Substitutions in a nanobody against the chaperone NapD

Target, NapD from Saccharophagus degradans: MIQIQQAQEPVHITSFILLVQHGFAEKILRAYANNPDIEICQTEQPEKLLVLAEAEDTQRIRDYMDEFAATEGVISTTLVYHHAESESALREAL

Starting nanobody, numbered sequentially along the chain: QVQLQESGGGLVQAGGSLRLSCAASGSISSDADWGWYRQAPGKQREFVAISMEDDTLYAGSVKGRFTISRDNAKNTVYLQMNSLEPEDTAVYYCNVDADGKSYWGQGTQVTVSA

Structure prediction before any mutation:
Amino acid sequence: MIQIQQAQEPVHITSFILLVQHGFAEKILRAYANNPDIEICQTEQPEKLLVLAEAEDTQRIRDYMDEFAATEGVISTTLVYHHAESESALREAL
Amino acid sequence: QVQLQESGGGLVQAGGSLRLSCAASGSISSDADWGWYRQAPGKQREFVAISMEDDTLYAGSVKGRFTISRDNAKNTVYLQMNSLEPEDTAVYYCNVDADGKSYWGQGTQVTVSA
């Protein structure tokens, strides 16, 4: 059976930058430390965080961006990169 | 090895209040992070609130309505949920991050009817 992936949508890989108020970067990192779909990395600028997110579709990406924009201490969110990738292509690249 | 047990969920009308509790089976260091997260049907798990040793952070959708607190002597974290709306309907999960390890509870259902 070659239909195993028909039950799932493509994986969307998105990155965006959070600009945060002074003193909030560590709190935000810790709030998301154990979320399997979200990775947050510090950049050279301590008030800018890079978020990497995996999602099933574009609506879930927008939901993530809305969630971050509403989070205490977040000044802005800026989409940097969005790519829809099939699971086969993602597996091959790894 | 730590086990977490959430309680306090249930059915409530919009505008109502609930208090969730999450107790750990063993002693948890005072510098641990305790958090609440929730997942509604068909959505991803989202952050609600985190209590750190000297600080807290809330999701914007719950700030001013929800209050996280903890009792280190009882190894328990609480979430006081006020002014509940149907959009708060979800399974609520407790998380503890202590000594480099992350623990999750099995969740408690909160249902807010219109």

All structures and effects on binding described here are computer predictions, not laboratory measurements.

1. Problem: What follows from changing the nanobody's D to G at position 33 in CDR1 and T to Q at position 56 in CDR2? Solution: Predicted binding is much weaker. D33 forms a salt bridge with target R30, which glycine cannot do, while T56 only grazes target K27. The candidate has no reliable placement on the target, and the two effects cannot be separated here.

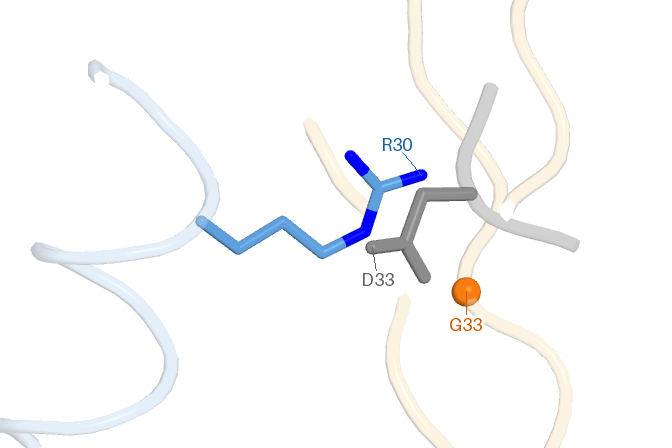
D to G at position 33 near target R30, with the old side chain gray, the new one orange and target residues blue. Only one of the repeated predictions is pictured each time, with dashes for its possible hydrogen bonds; the discussion ignores those that don't recur across predictions.

2. Problem: How does D to G at position 33 fare alone? Solution: It also scores far below the working design, still the starting sequence. This substitution is enough to leave the placement uncertain, suggesting that the charge pairing with target R30 anchors the nanobody.

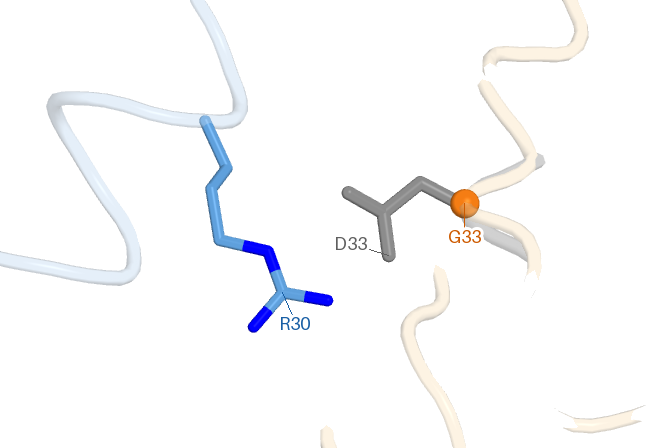
D to G at position 33 near target R30, with the candidate laid onto the earlier pose.

3. Problem: What happens with M to L at position 52 and T to E at position 56, both in CDR2? Solution: The candidate is predicted to bind more tightly and becomes the working design. Like methionine, L52 rests against target K27 and R30, whose long carbon stems suit a nonpolar neighbor. E56 hydrogen bonds to K27 through its backbone, where threonine hardly made contact. Either substitution could account for the gain.

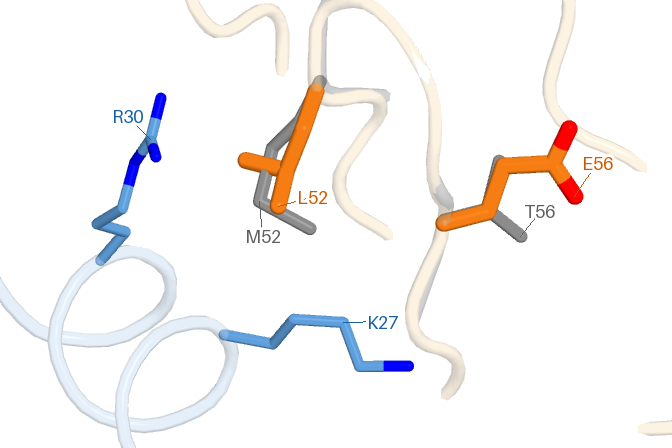
M to L at position 52 and T to E at position 56, with target K27 and R30.

4. Problem: What is the effect of D to R at position 97 in CDR3? Solution: It is computed to be favorable and is carried forward. D97 hydrogen bonds to target N34, whereas R97 lies against target A33. The nanobody's S102 also loses its bond to N34, but Y37 gains one, and both Y37 and N95 now press against N34. The benefit may come from arginine's longer reach and this closer fit.

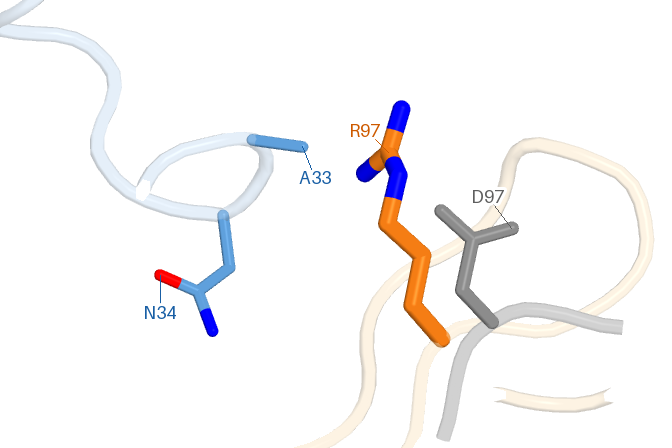
D to R at position 97, with target A33 and N34.

5. Problem: How does CDR2 respond to L to W at position 57 and Y to H at position 58? Solution: The pair is predicted to be very harmful. L57 nestles among target F24, K27, I28, T71 and E72, and the backbone of Y58 hydrogen bonds to E72. No dependable pose remains. Tryptophan may be too large for leucine's place, though histidine could also contribute.

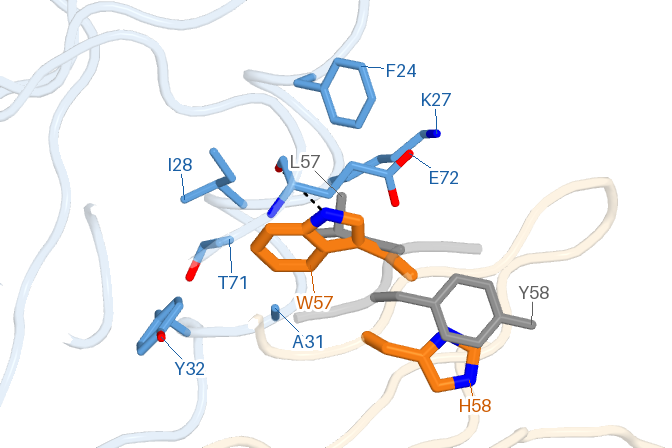
L to W at position 57 and Y to H at position 58, with target residues including F24, I28 and E72.

6. Problem: What comes of D to S at position 54 in CDR2, with R to D at position 97? Solution: The candidate scores far below the working design and has no trustworthy pose. It gives up the contact of R97 with target A33, but candidate 3 docks with D97 and differs only at position 54. That implicates serine, although D54 has no consistent target contact to explain why.

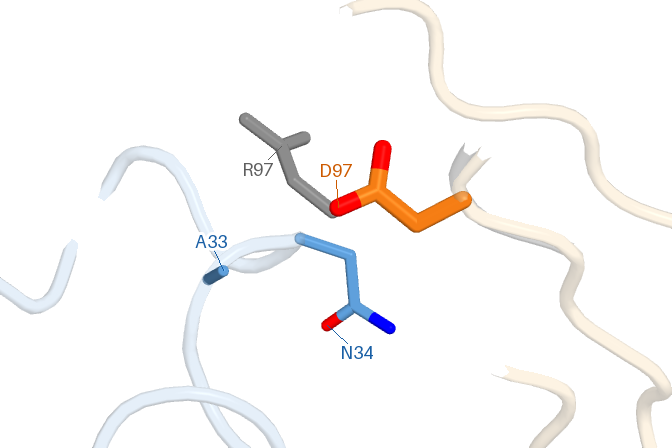
R to D at position 97 near target A33 and N34, with the candidate laid onto the earlier pose.

7. Problem: What results from D to W at position 33 and N to S at position 95 in CDR3? Solution: The candidate is predicted to bind far more weakly, and its placement is uncertain. Tryptophan replaces the salt bridge partner of target R30 with a bulky, uncharged ring. Serine may also be too short to reproduce the hydrogen bond and packing of N95 with target N34.

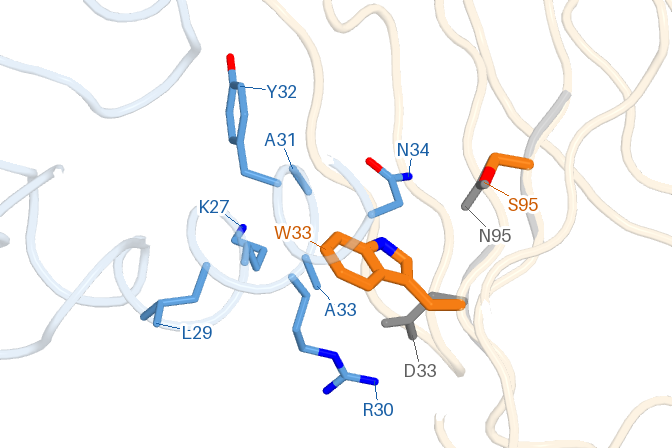
D to W at position 33 and N to S at position 95 near target R30 and N34, laid onto the earlier pose.

8. Problem: How does D to Q at position 33 fare alongside R to D at position 97? Solution: The combination is computed to be highly unfavorable, with no reliable pose. The arginine that meets target A33 is gone, and glutamine offers target R30 no negative charge. Since only Q33 distinguishes this sequence from candidate 3, a neutral polar group seems a poor substitute for D33.

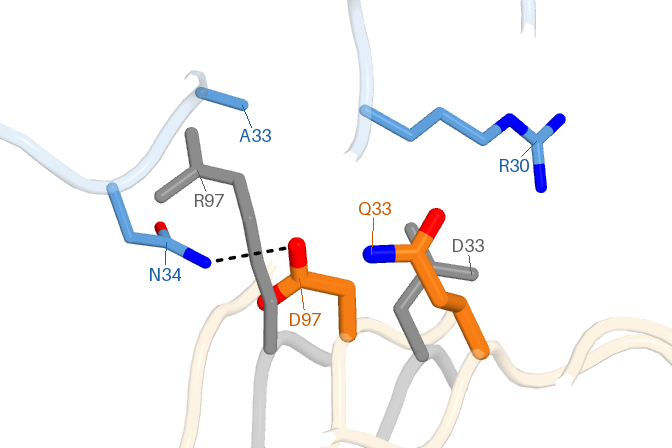
R to D at position 97 and D to Q at position 33, with target R30, A33 and N34.

9. Problem: What do D to Y at position 55 in CDR2 and N to D at position 95 do together? Solution: Predicted binding is far weaker, and the candidate cannot be placed with confidence. D55 lies against target K27 and pairs with its charge, which neutral tyrosine cannot match. D95 lacks the hydrogen bond donor that N95 can offer target N34. Either change may matter.

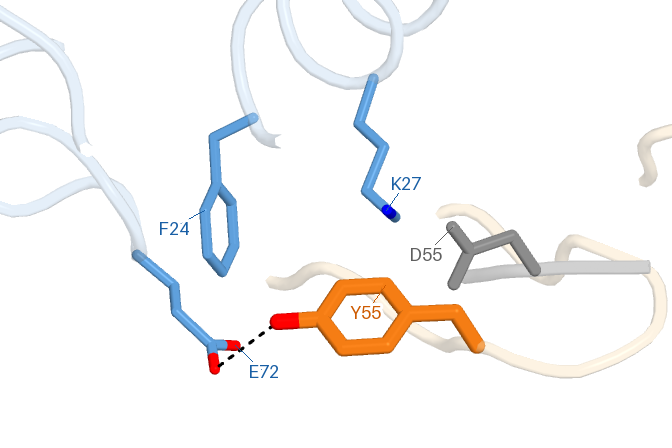
D to Y at position 55, with target F24, K27 and E72.

10. Problem: What happens with L to E at position 52 and S to T at position 102 in CDR3? Solution: These substitutions are predicted to be very harmful, leaving the pose unresolved. L52 covers target K27 and R30, while S102 only brushes target N34. Both K27 and R30 are positive, but this spot may need nonpolar contact with their stems more than another acid. Threonine's share is unknown.

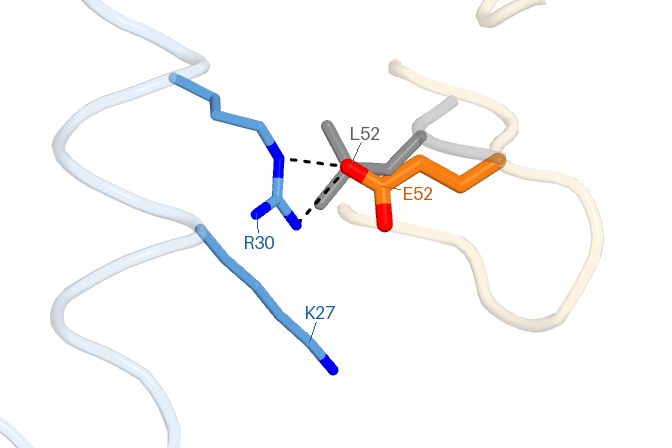
L to E at position 52, with target K27 and R30.

11. Problem: What is the effect of I to T at position 50 in CDR2? Solution: The candidate is predicted to bind much more weakly. I50 packs against target R30 and A31, but the smaller, more polar threonine reaches only A31. The backbone bond from the nanobody's E56 to target K27 also disappears. Isoleucine's nonpolar bulk probably helps seat the loop on this helix.

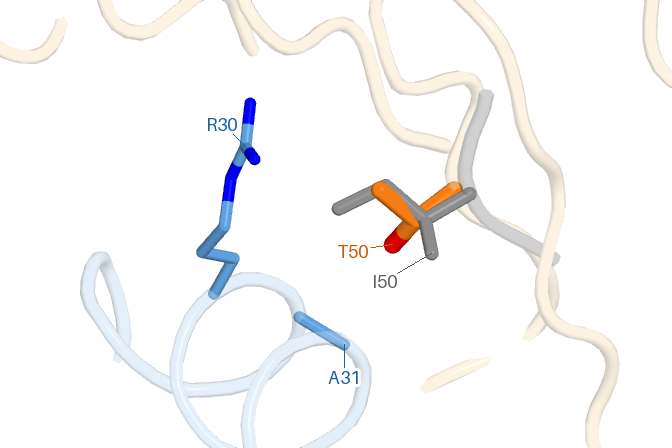
I to T at position 50, with target R30 and A31.

12. Problem: What follows from L to E at position 57 and R to F at position 97? Solution: The candidate scores well below the working design and finds no dependable pose. Glutamate puts a charge where leucine meets nonpolar target F24 and I28, close to acidic E72, a plausible mismatch. Phenylalanine simultaneously replaces the arginine against target A33, so neither substitution is isolated.

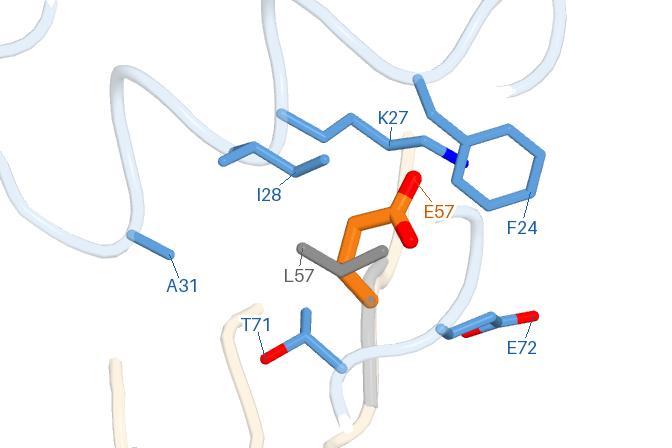
L to E at position 57 near target F24, I28 and E72, laid onto the earlier pose.

13. Problem: How do D to E at position 33 and I to E at position 50 fare? Solution: They are computed to be strongly unfavorable, and the placement is unreliable. E33 retains the charge that pairs with target R30 but lengthens the side chain. E50 removes the nonpolar group covering R30 and target A31. That loss could suffice, given candidate 11, so tolerance for E33 remains unknown.

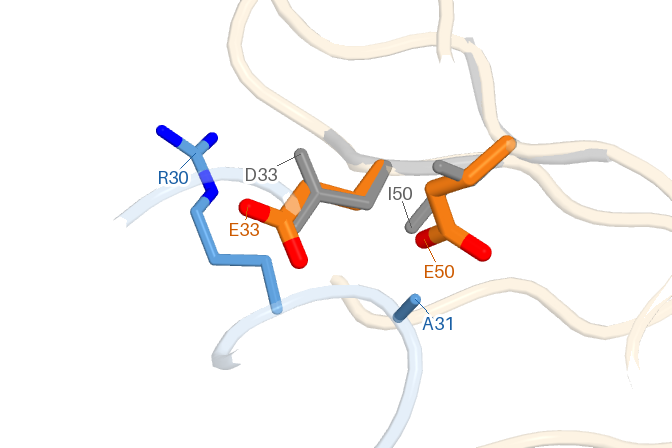
D to E at position 33 and I to E at position 50 near target R30 and A31, laid onto the earlier pose.

14. Problem: What results from A to V at position 59 in CDR2 and S to L at position 102? Solution: Predicted binding is much weaker. V59 and L102 pack against target A70 and N34, respectively, which their predecessors scarcely reach, and R97 gains a hydrogen bond to N34. However, the nanobody's Y37 and N95 stop packing on N34, and E56 loses its bond to target K27. The added nonpolar bulk may displace better contacts.

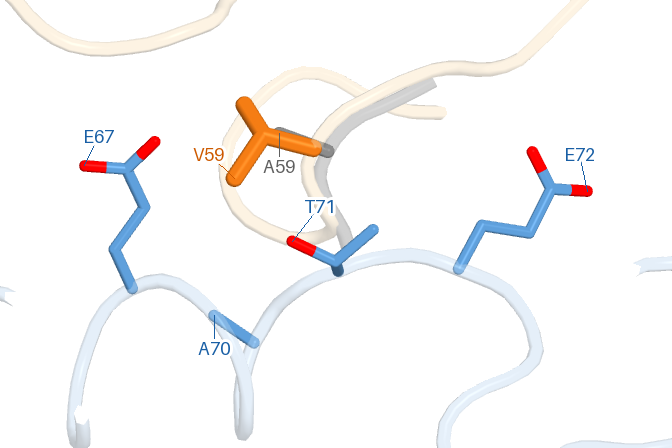
A to V at position 59, with target E67, A70, T71 and E72.

15. Problem: What results from A to Q at position 59 and S to N at position 102? Solution: The candidate scores above the working design and replaces it. Where alanine only skims target A70, Q59 rests on it and hydrogen bonds to the backbone of target E67 and to both backbone and side chain of T71. N102 settles against target N34. Amides appear to suit these polar surroundings, though their separate contributions are unknown.

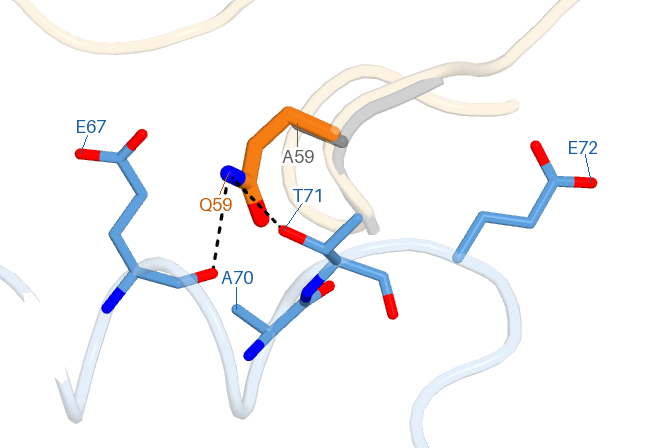
A to Q at position 59, with target E67, A70, T71 and E72.

16. Problem: What does Y to P at position 58 do? Solution: It is predicted to be severely harmful, and no reliable pose emerges. The backbone of Y58 hydrogen bonds to both backbone and side chain of target E72. Proline lacks a backbone NH and constrains the chain, so it probably disrupts this pairing.

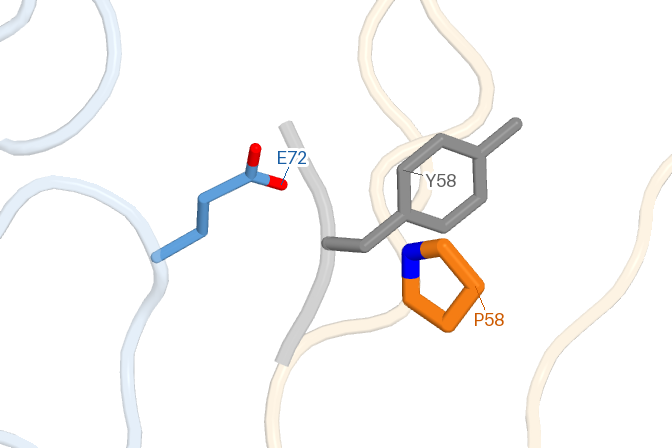
Y to P at position 58, with target E72.

17. Problem: What happens with E to A at position 56 and N to Q at position 95? Solution: The candidate is predicted to bind more weakly. A56 loses the backbone bond to target K27 and only grazes K27 and E72, while the nanobody's F47 loses contact with target Y32. Q95 preserves asparagine's hydrogen bond and packing with target N34. The contacts therefore hint at position 56, without isolating it.

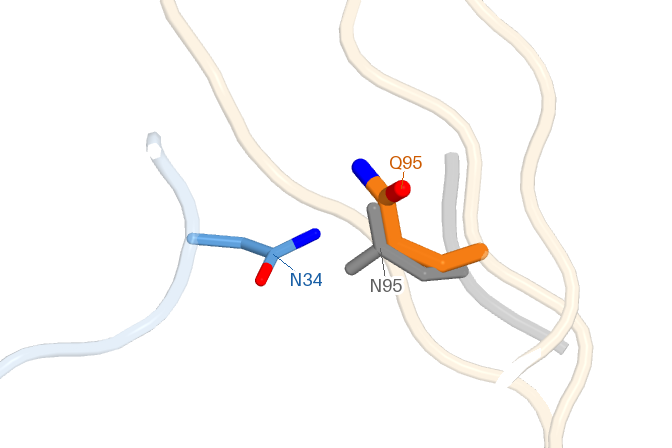
N to Q at position 95, with target N34.

18. Problem: What is the effect of D to K at position 33? Solution: The charge reversal is computed to be very unfavorable. The salt bridge to target R30 vanishes, and K33 lies against target A31 and A33 in a shifted pose. The nanobody's Y37 leaves A31 and N34 for target E67, and its Q44 bonds to target Q59. These new contacts apparently cannot compensate, and repulsion from R30 may contribute.

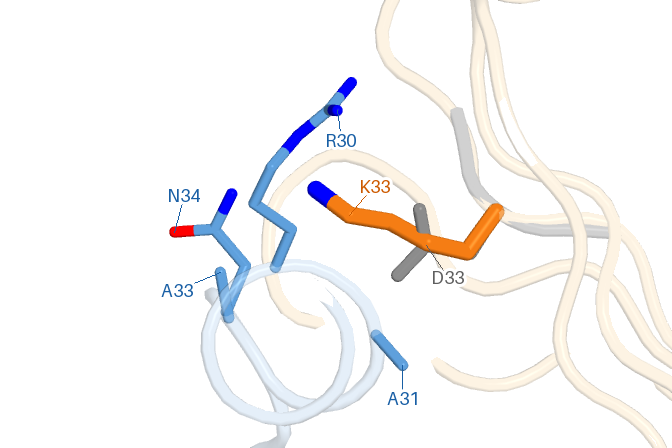
D to K at position 33 with target R30, A31, A33 and N34, the old binder laid onto the new pose.

19. Problem: How do L to I at position 57 and Y to I at position 58 fare? Solution: The candidate scores far below the working design, with its placement in doubt. L57 fits against target F24, K27, I28 and E72, and Y58 bonds to E72 through its backbone. Isoleucine branches nearer the backbone and might disturb either arrangement, but the contacts do not settle which.

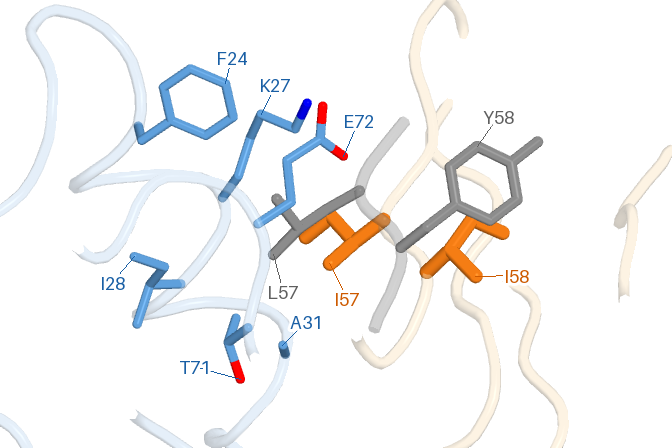
L to I at position 57 and Y to I at position 58, with target residues including F24, I28 and E72.

The best design is candidate 15, which carries L52, E56, Q59, R97 and N102. It is predicted to bind far more tightly than the starting nanobody, with a confidently modelled interface.

Final sequence: QVQLQESGGGLVQAGGSLRLSCAASGSISSDADWGWYRQAPGKQREFVAISLEDDELYQGSVKGRFTISRDNAKNTVYLQMNSLEPEDTAVYYCNVRADGKNYWGQGTQVTVSA

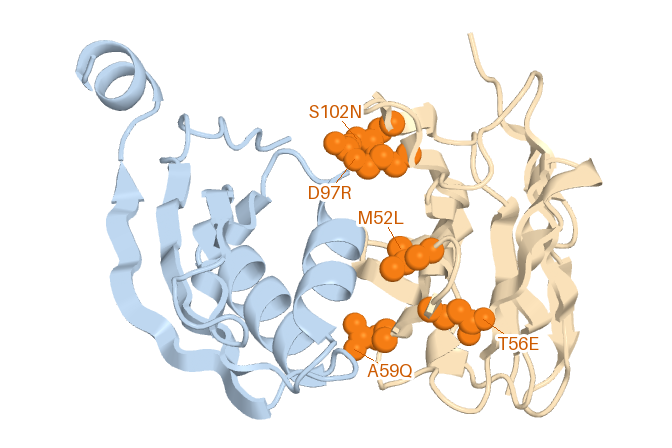
The final complex, with the target pale blue, the binder pale orange and side chains that differ from the start as orange spheres.

The predictions favor a binder that meets the target's K27 to A31 helix with both acidic and nonpolar side chains. Binder D33 pairs with R30 and I50 covers R30 and A31, and single substitutions support both. With less direct evidence, D55 and E56 suit K27, L52 suits the stems of K27 and R30, and L57 suits the patch at F24 and I28.

Around target E67 to E72, the predictions favor an intact backbone pairing at binder position 58 and a hydrogen bonding amide at 59. Near target A33 and N34, they favor arginine at 97 and amides at 95 and 102. Framework residues Y37, Q44, F47, K63 and W104 also contact the target but remain untested.

The changes the predictions most clearly disfavor are removing or reversing the charge at 33, a smaller polar residue at 50, and proline at 58. Paired substitutions also argue against acids at 50, 52 or 57, reshaping L57, replacing D54 with serine, and adding nonpolar bulk at 59 and 102 together.